# A helical minibinder against Coemansia dihydrodipicolinate synthase

The starting design is an 88-residue helical minibinder, set against a Coemansia sequence labelled dihydrodipicolinate synthase, possibly just one domain of that protein.

Target: MECIYHEQRSPQIRYKSWTKRELSKYTGSDNGPILIAVKGKVYDVSLGRGFYGTGCAYNVFAGRDASRLLATQSFDDGMTEAELDAPIDSLQDLTDEDLESLDAYVGLFTVKYQCVGDLIED

Starting binder: QSLAEEAYREFKNDPAMYIRMLLMMLRRLLSLMRKRGRTDLADEARSALSEAEKALSRSKSTVSDKDLYERFRRRFERLKKEIEEYLR

Predicted starting complex, target first:
Amino acid sequence: MECIYHEQRSPQIRYKSWTKRELSKYTGSDNGPILIAVKGKVYDVSLGRGFYGTGCAYNVFAGRDASRLLATQSFDDGMTEAELDAPIDSLQDLTDEDLESLDAYVGLFTVKYQCVGDLIED
Amino acid sequence: QSLAEEAYREFKNDPAMYIRMLLMMLRRLLSLMRKRGRTDLADEARSALSEAEKALSRSKSTVSDKDLYERFRRRFERLKKEIEEYLR
């Protein structure tokens, strides 16, 4: 993956495996890094802070596995402890239309943002 | 800076993705207005509706998947009705 930083403002996130709970710390608070998991891969979306940053419309995705919300093009009320305690969402019930949408976002994230690892179980 | 301007800046070279993001934004704005009483977002919602309609018009010939384009159009029309009814 090749990603061009416009300006380096925070430490580069090291490539690693991420649990959902580890990921949950990276919501862009204090102008920090913003990480989002999509279809099992974790992306540093800090260059998209106008969308995903604190107070921005899509901050609801930050620090989370956003796969289902992106696939269904929907929103919920934010991260919960129940979500963090559950297994990684299997996405087995997604429709073909949902999968098409999810794949479009995977393509976008792969092109626009640096992949920084894989989402794993605790 | 409006959410529509942010989406244009980020996705201007991918018409299908630009439309996806605008439709997602319309749904988000409607939800915030209804659930959180964010009536301050009314002008942003109107602006996003206008931009989504323009994007759909510009993209009819450039979104090669006709079924995808029609799904976008249907989603837009549903969201437009809901937002306009809320803003009445």
């Amino acid at each position: 993956m090749e990603c061009i930083y416009h300006e380096q403002r925070s430490p580069q996130i090291r490539y690693k495996s991420w649990t959902k709970r580890e990921l949950s710390k990276y919501t862009g608070s204090d102008n920090g890094p913003i990480l989002i998991a999509v279809k099992g891969k974790v992306y540093d979306v800090s260059l998209g802070r106008g969308f995903y940053g604190t107070g921005c419309a899509y901050n609801v995705f930050a620090g989370r596995d956003a796969s289902r919300l992106l696939a269904t093009q929907s929103f919920d009320d934010g991260m919960t402890e129940a979500e963090l305690d559950a297994p990684i969402d299997s996405l087995q019930d997604l429709t073909d239309e949902d999968l098409e949408s999810l794949d479009a976002y995977v393509g976008l994230f792969t092109v626009k943002y640096q992949c920084v690892g894989d989402l794993i179980e605790d | 800076q409006s959410l529509a301007e942010e989406a244009y800046r980020e996705f201007k070279n991918d018409p299908a993705m630009y439309i996806r993001m605008l439709l997602m934004m319309l749904r988000r704005l409607l939800s915030l207005m209804r659930k959180r009483g964010r009536t301050d977002l009314a002008d942003e919602a109107r602006s996003a509706l206008s931009e989504a309609e323009k994007a759909l018009s510009r993209s009819k010939s450039t979104v090669s998947d006709k079924d995808l384009y029609e799904r976008f159009r249907r989603r837009f029309e549903r969201l437009k009705k809901e937002i306009e009814e809320y803003l009445r």

The binder's first helix rests against target F51. Helix 2 lays M17, M21 and M24 across a largely hydrophobic patch that includes target Y58, F75, Y105 and L108, while helix 4 brings R71 up to the target's acidic E97 and E100.

All structures and binding effects here are model predictions, not experimental findings. Each mutant is built on the best design so far, the current lead, and compared with it.

## Helix 2 and the hydrophobic patch

Against the target, E10I, M17H and K35E together make for a far worse predicted binder. In the lead, E10 touches target F51 and K112, M17 lies on A104, Y105 and L108, and K35 grazes D77. The mutant has no reliable pose. Polar histidine may suit M17's greasy site poorly, but any of the three mutations could be responsible.

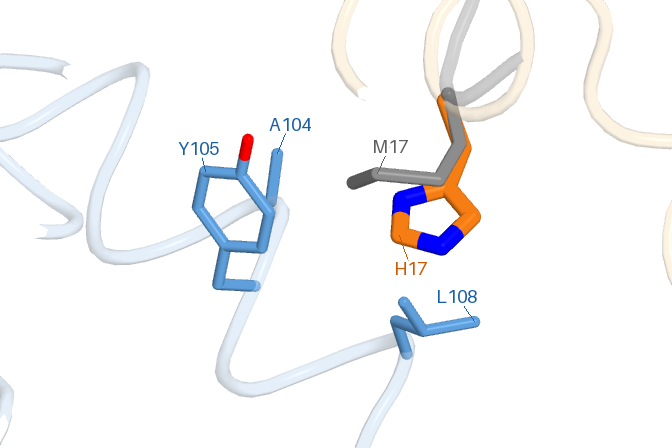
M17H near target A104, Y105 and L108, overlaid on the earlier pose, with the old side chain gray, the new one orange and target residues blue. In every panel, a dashed line is a polar contact in that particular model; some don't hold up in repeat predictions, and the text doesn't count them.

With A7V, M17F and T39E, the binder is expected to bind much less tightly. A7 sits against target F51, while T39 has no lasting contact. Phenylalanine keeps position 17 hydrophobic but is bulkier and stiffer than methionine. That might matter, though there is no trustworthy pose to check.

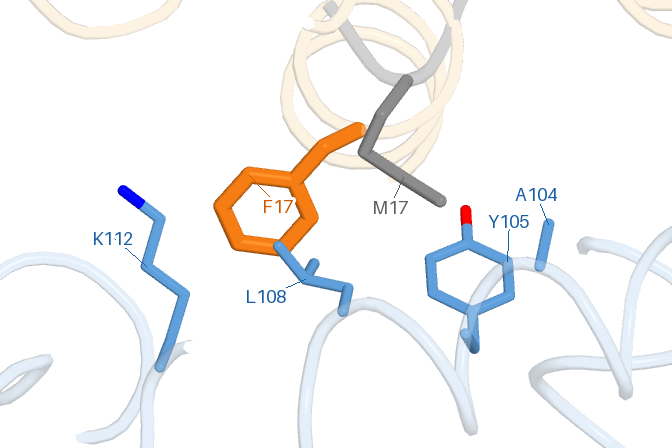
M17F overlaid on the earlier pose, near target A104, Y105, L108 and K112.

Introducing M25A, L29Y and L68R raises predicted affinity, and this mutant becomes the lead. L68 only brushes target E100, whereas R68 forms a salt bridge with it. A25 gives up M25's backbone hydrogen bond to target Y58, and position 29 stays off the interface. The charge pair is a plausible benefit, but it is not tested alone.

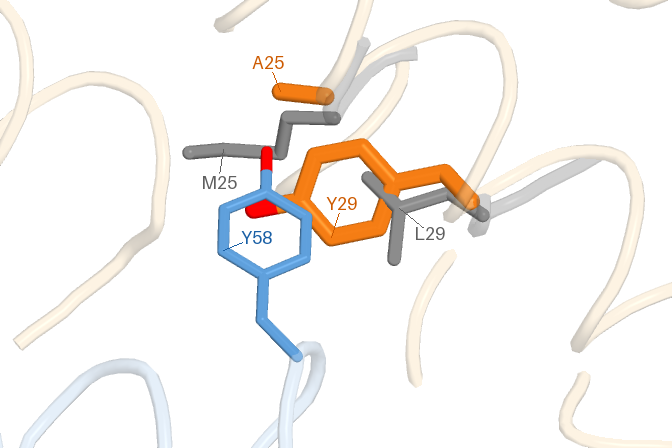
M25A and L29Y, shown with target Y58.

Given R28I, modelled binding drops sharply. Arginine lies against target Y58 and F75 while hydrogen bonding to the backbone of target A57. Isoleucine keeps the packing but has no donor on its side chain, suggesting that hydrophobic contact alone is not enough here.

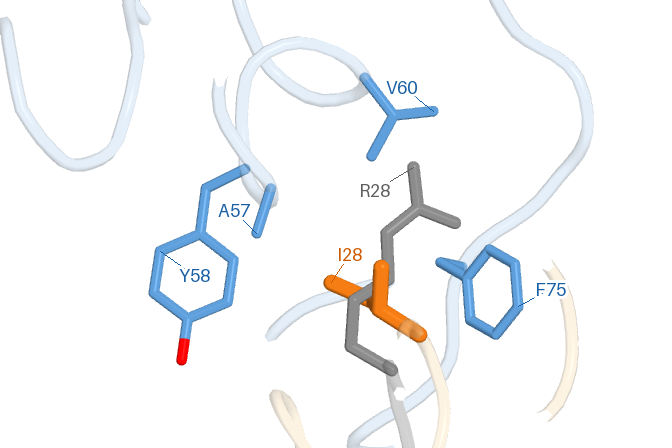
R28I among target A57, Y58, V60 and F75.

## The surface around target S101

Judged against the current lead, the predicted hold of the M17W, R20S and R75Q mutant is far looser. It puts a large ring where M17 meets target Y105 and L108, and replaces the arginines that hydrogen bond to target S101 (R20) and Q73 (R75). No dependable pose emerges to separate these effects.

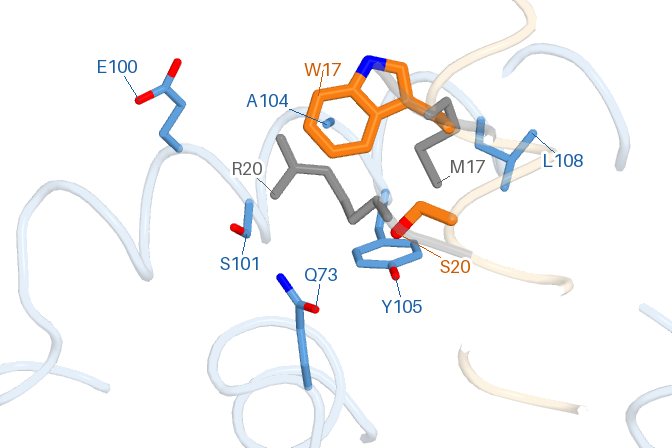
R20S and M17W with target Q73, S101, A104, Y105 and L108.

As a result of R20Y and K54E, predicted affinity is gained, and both are carried forward. Y20 still covers target S101 and A104 and adds a backbone hydrogen bond with Q73, while binder R75 takes over hydrogen bonding to S101. Position 54 has no stable contact, so tyrosine is the likelier contributor, perhaps by offering a broad, flat face.

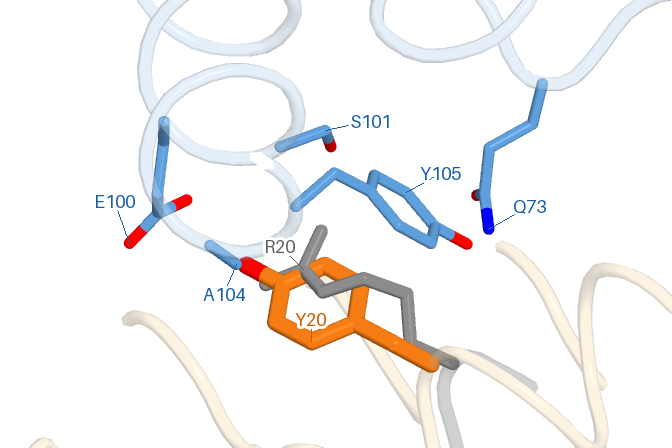
R20Y beside target Q73, S101, A104 and Y105.

## Helix 1 and the middle of helix 2

E6K, L23I and S57A make for a better predicted binder and a new lead. Like the glutamate it replaces, K6 leans on target F51, but it also hydrogen bonds to the backbone of G50, plausibly because lysine can donate to a carbonyl. Position 23 still just skims target Q73, and binder position 57 remains clear of the interface. The credit cannot be divided.

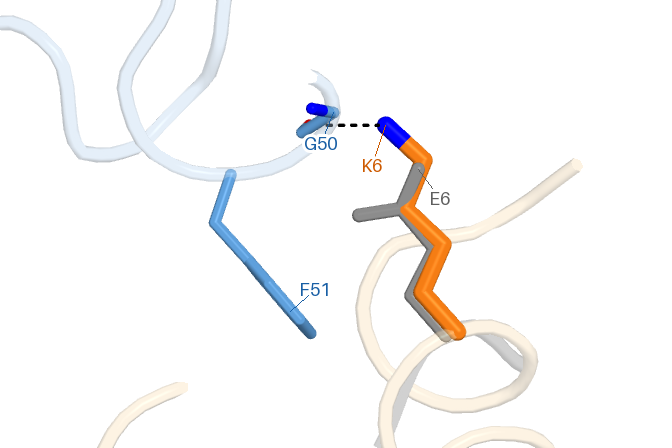
E6K next to target G50 and F51.

Following M21H, M24I and R27W, the binder should bind far less tightly, according to the model. In the lead, M21 contacts target F51 and L108, R27 rests on Q73, and M24 nestles among Y58, L70, Q73, F75 and Y105. Branched isoleucine may fit that pocket less well than flexible methionine, but the pose is too uncertain to say.

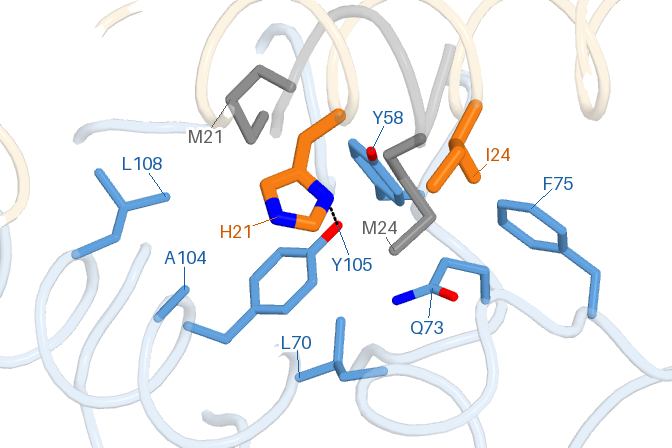
M24I and M21H with target Y58, L70, Q73, F75, Y105 and L108.

Introducing E10Q, R27I and R71H greatly lowers computed affinity. Q10 stays on target F51 but loses the salt bridge to K112. H71 trades its salt bridge with target E100 for packing and a hydrogen bond to S101, and I27 adds contact with F75. The new contacts apparently fail to make up for the lost charge pairs.

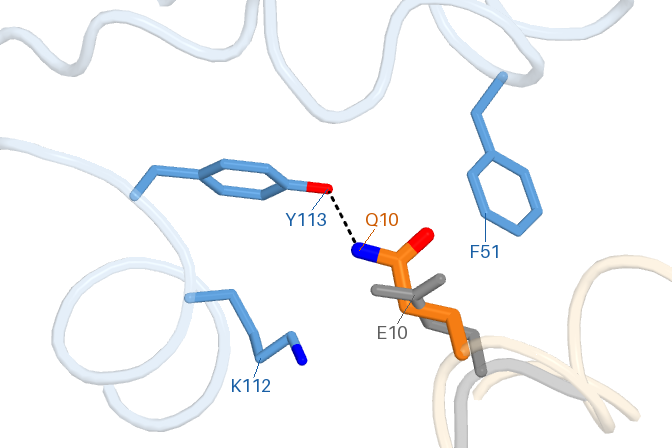
E10Q near target F51, K112 and Y113.

With K6S, E10D and M24R, predicted binding falls steeply, and the binder sits differently. The shorter S6 and D10 no longer hold target G50, F51 or K112, although aspartate keeps the negative charge. R24 hydrogen bonds to target Q73 and Y105 but leaves L70. Both lost reach and a charge in a hydrophobic pocket could contribute.

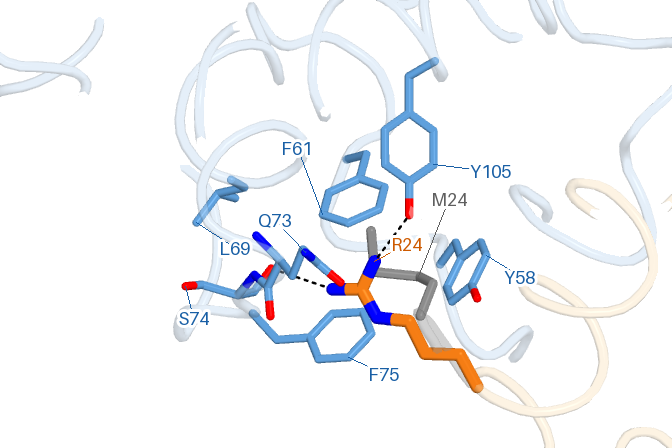
M24R among target Y58, F61, Q73, F75 and Y105.

Next to the current lead, the K6E, Y20R and A25G mutant has a much looser modelled grip, with no credible pose. Two mutations restore starting residues, giving up K6's bond to target G50 and the ring that now lies on S101, A104 and Y105. Glycine may also destabilize helix 2 where A25 makes a backbone hydrogen bond with target Y58.

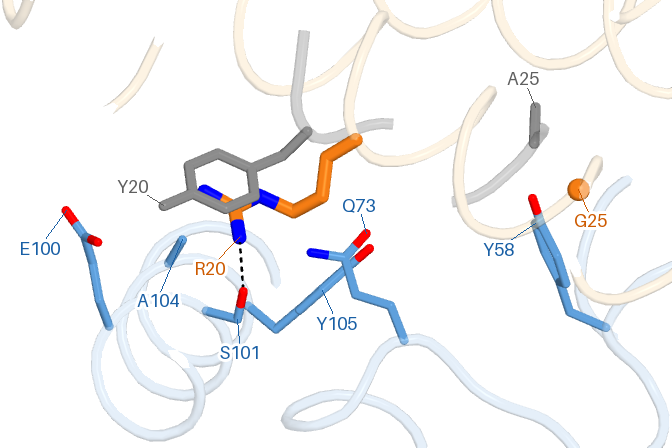
Y20R and A25G with target Y58, Q73, S101, A104 and Y105.

## Contacts with target F51, E97 and F75

With A7V and R78K, predicted affinity is neither clearly gained nor lost, so the lead stays. Valine turns a glancing touch on target F51 into real packing, while K78 drops R78's salt bridge to target E97. These effects may cancel, or both may be minor.

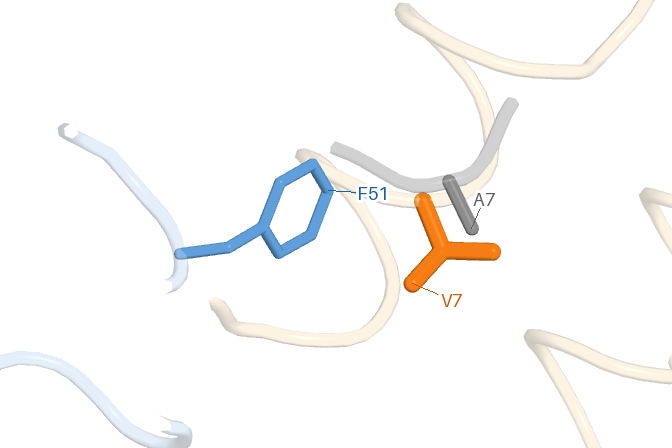
A7V against target F51.

M17H and R75H make for a far worse binder in the prediction, one without a convincing pose. In the lead, M17 contacts target A104 and L108, and R75 forms a salt bridge with E97 and a hydrogen bond with S101. Histidine, shorter and mostly uncharged, probably struggles to replace either.

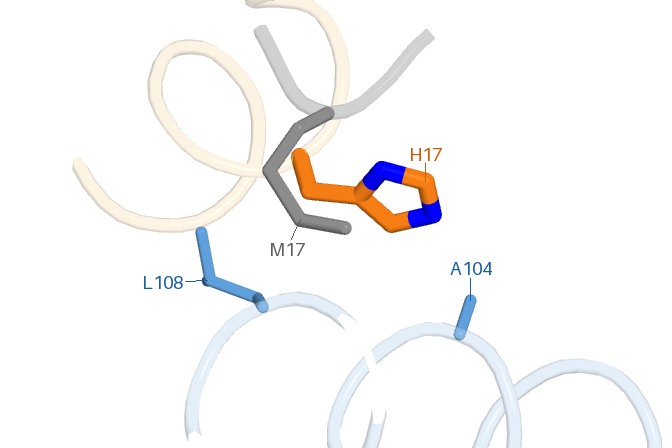
M17H beside target A104 and L108.

Following A7S and R28N, binding is expected to be much weaker. S7 touches target D103 instead of F51. N28 keeps the hydrogen bond to the backbone of target A57 and the contact with F75, but loses Y58. Taken with R28I, this suggests that position 28 needs both length and a donor, although A7S may share the blame.

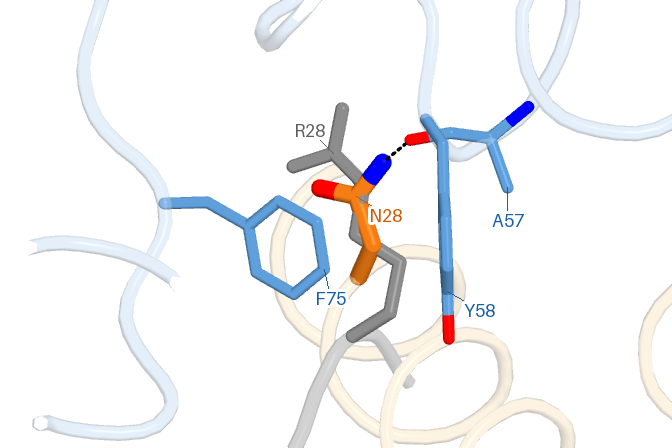
R28N with target A57, Y58 and F75.

Introducing R27S raises predicted affinity, giving a new lead. Arginine simply rests on target Q73, whereas serine hydrogen bonds to its backbone and contacts F75. Binder Y20 and I23 also engage Q73, although L3 and F11 leave target F51. The small side chain may let helix 2 settle more snugly against this loop.

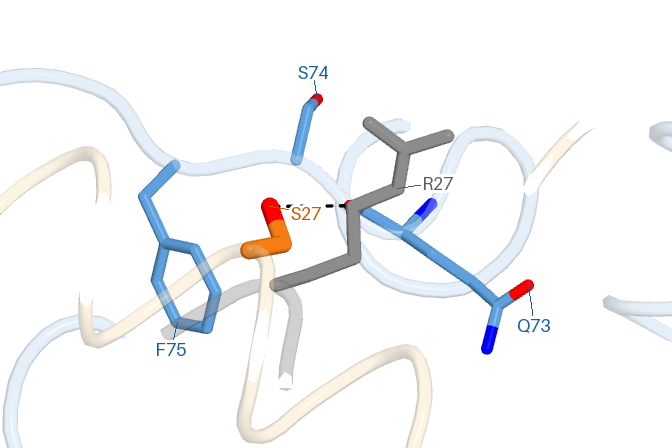
R27S beside target Q73, S74 and F75.

Given K6R, E10Y and I23P, computed binding drops heavily, and no reliable pose remains. Arginine retains position 6's charge near target G50, but tyrosine cannot reproduce E10's salt bridge to K112. Proline, replacing a contact with target Q73, is likely to distort helix 2.

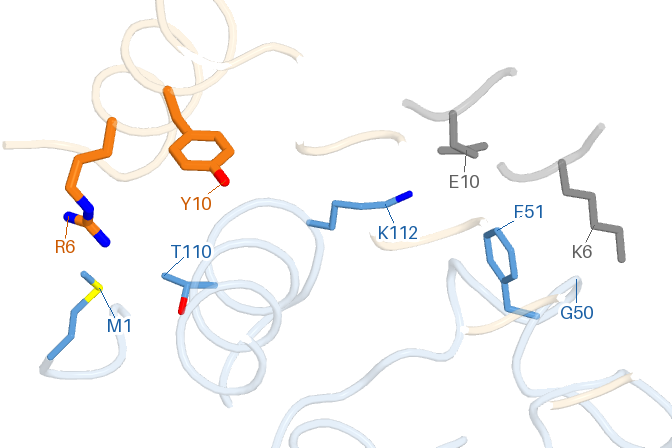
K6R and E10Y overlaid on the earlier pose, near target G50, F51 and K112.

## What this target wants

The best design overall is the R27S mutant, which also carries E6K, R20Y, L23I, M25A, L29Y, K54E, S57A and L68R. It has a confidently modelled interface and is predicted to bind far better than the starting design.

Final binder: QSLAEKAYREFKNDPAMYIYMLIMALSRYLSLMRKRGRTDLADEARSALSEAEEALARSKSTVSDKDRYERFRRRFERLKKEIEEYLR

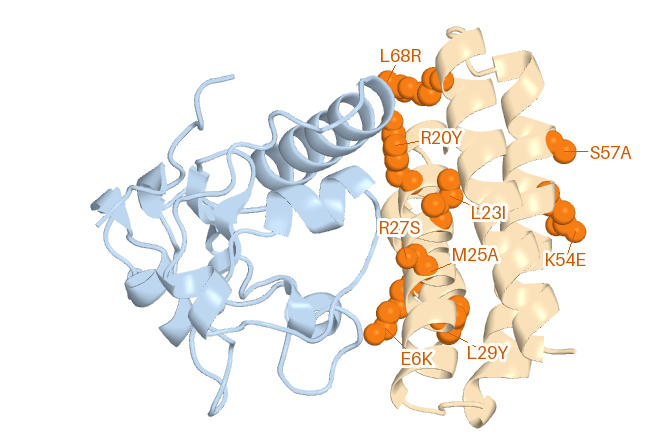
The final complex, with the target pale blue, the binder pale orange and side chains that differ from the start as orange spheres.

The predictions favor flexible, hydrophobic methionines at the center: binder M24 in the pocket lined by target Y58, F61, L70, F75 and Y105, and M17 on Y105 and L108. Around them, they favor tyrosine at 20 over target S101 and A104, a small serine at 27 by Q73, and arginine at 28, which both packs and bonds to the target backbone. These last two preferences rest on single mutations, while the others are inferred from combinations.

At the edges, the predictions favor long, charged side chains. Binder K6 and E10 lie on target F51 while reaching G50 and K112, and helix 4's arginines, including R71 and R75, face the acidic E97, D98 and E100.

They argue against rings at 17, a charge at 24, shorter side chains at 28, removing the charges at 10, 71 or 75, and putting glycine or proline into helix 2.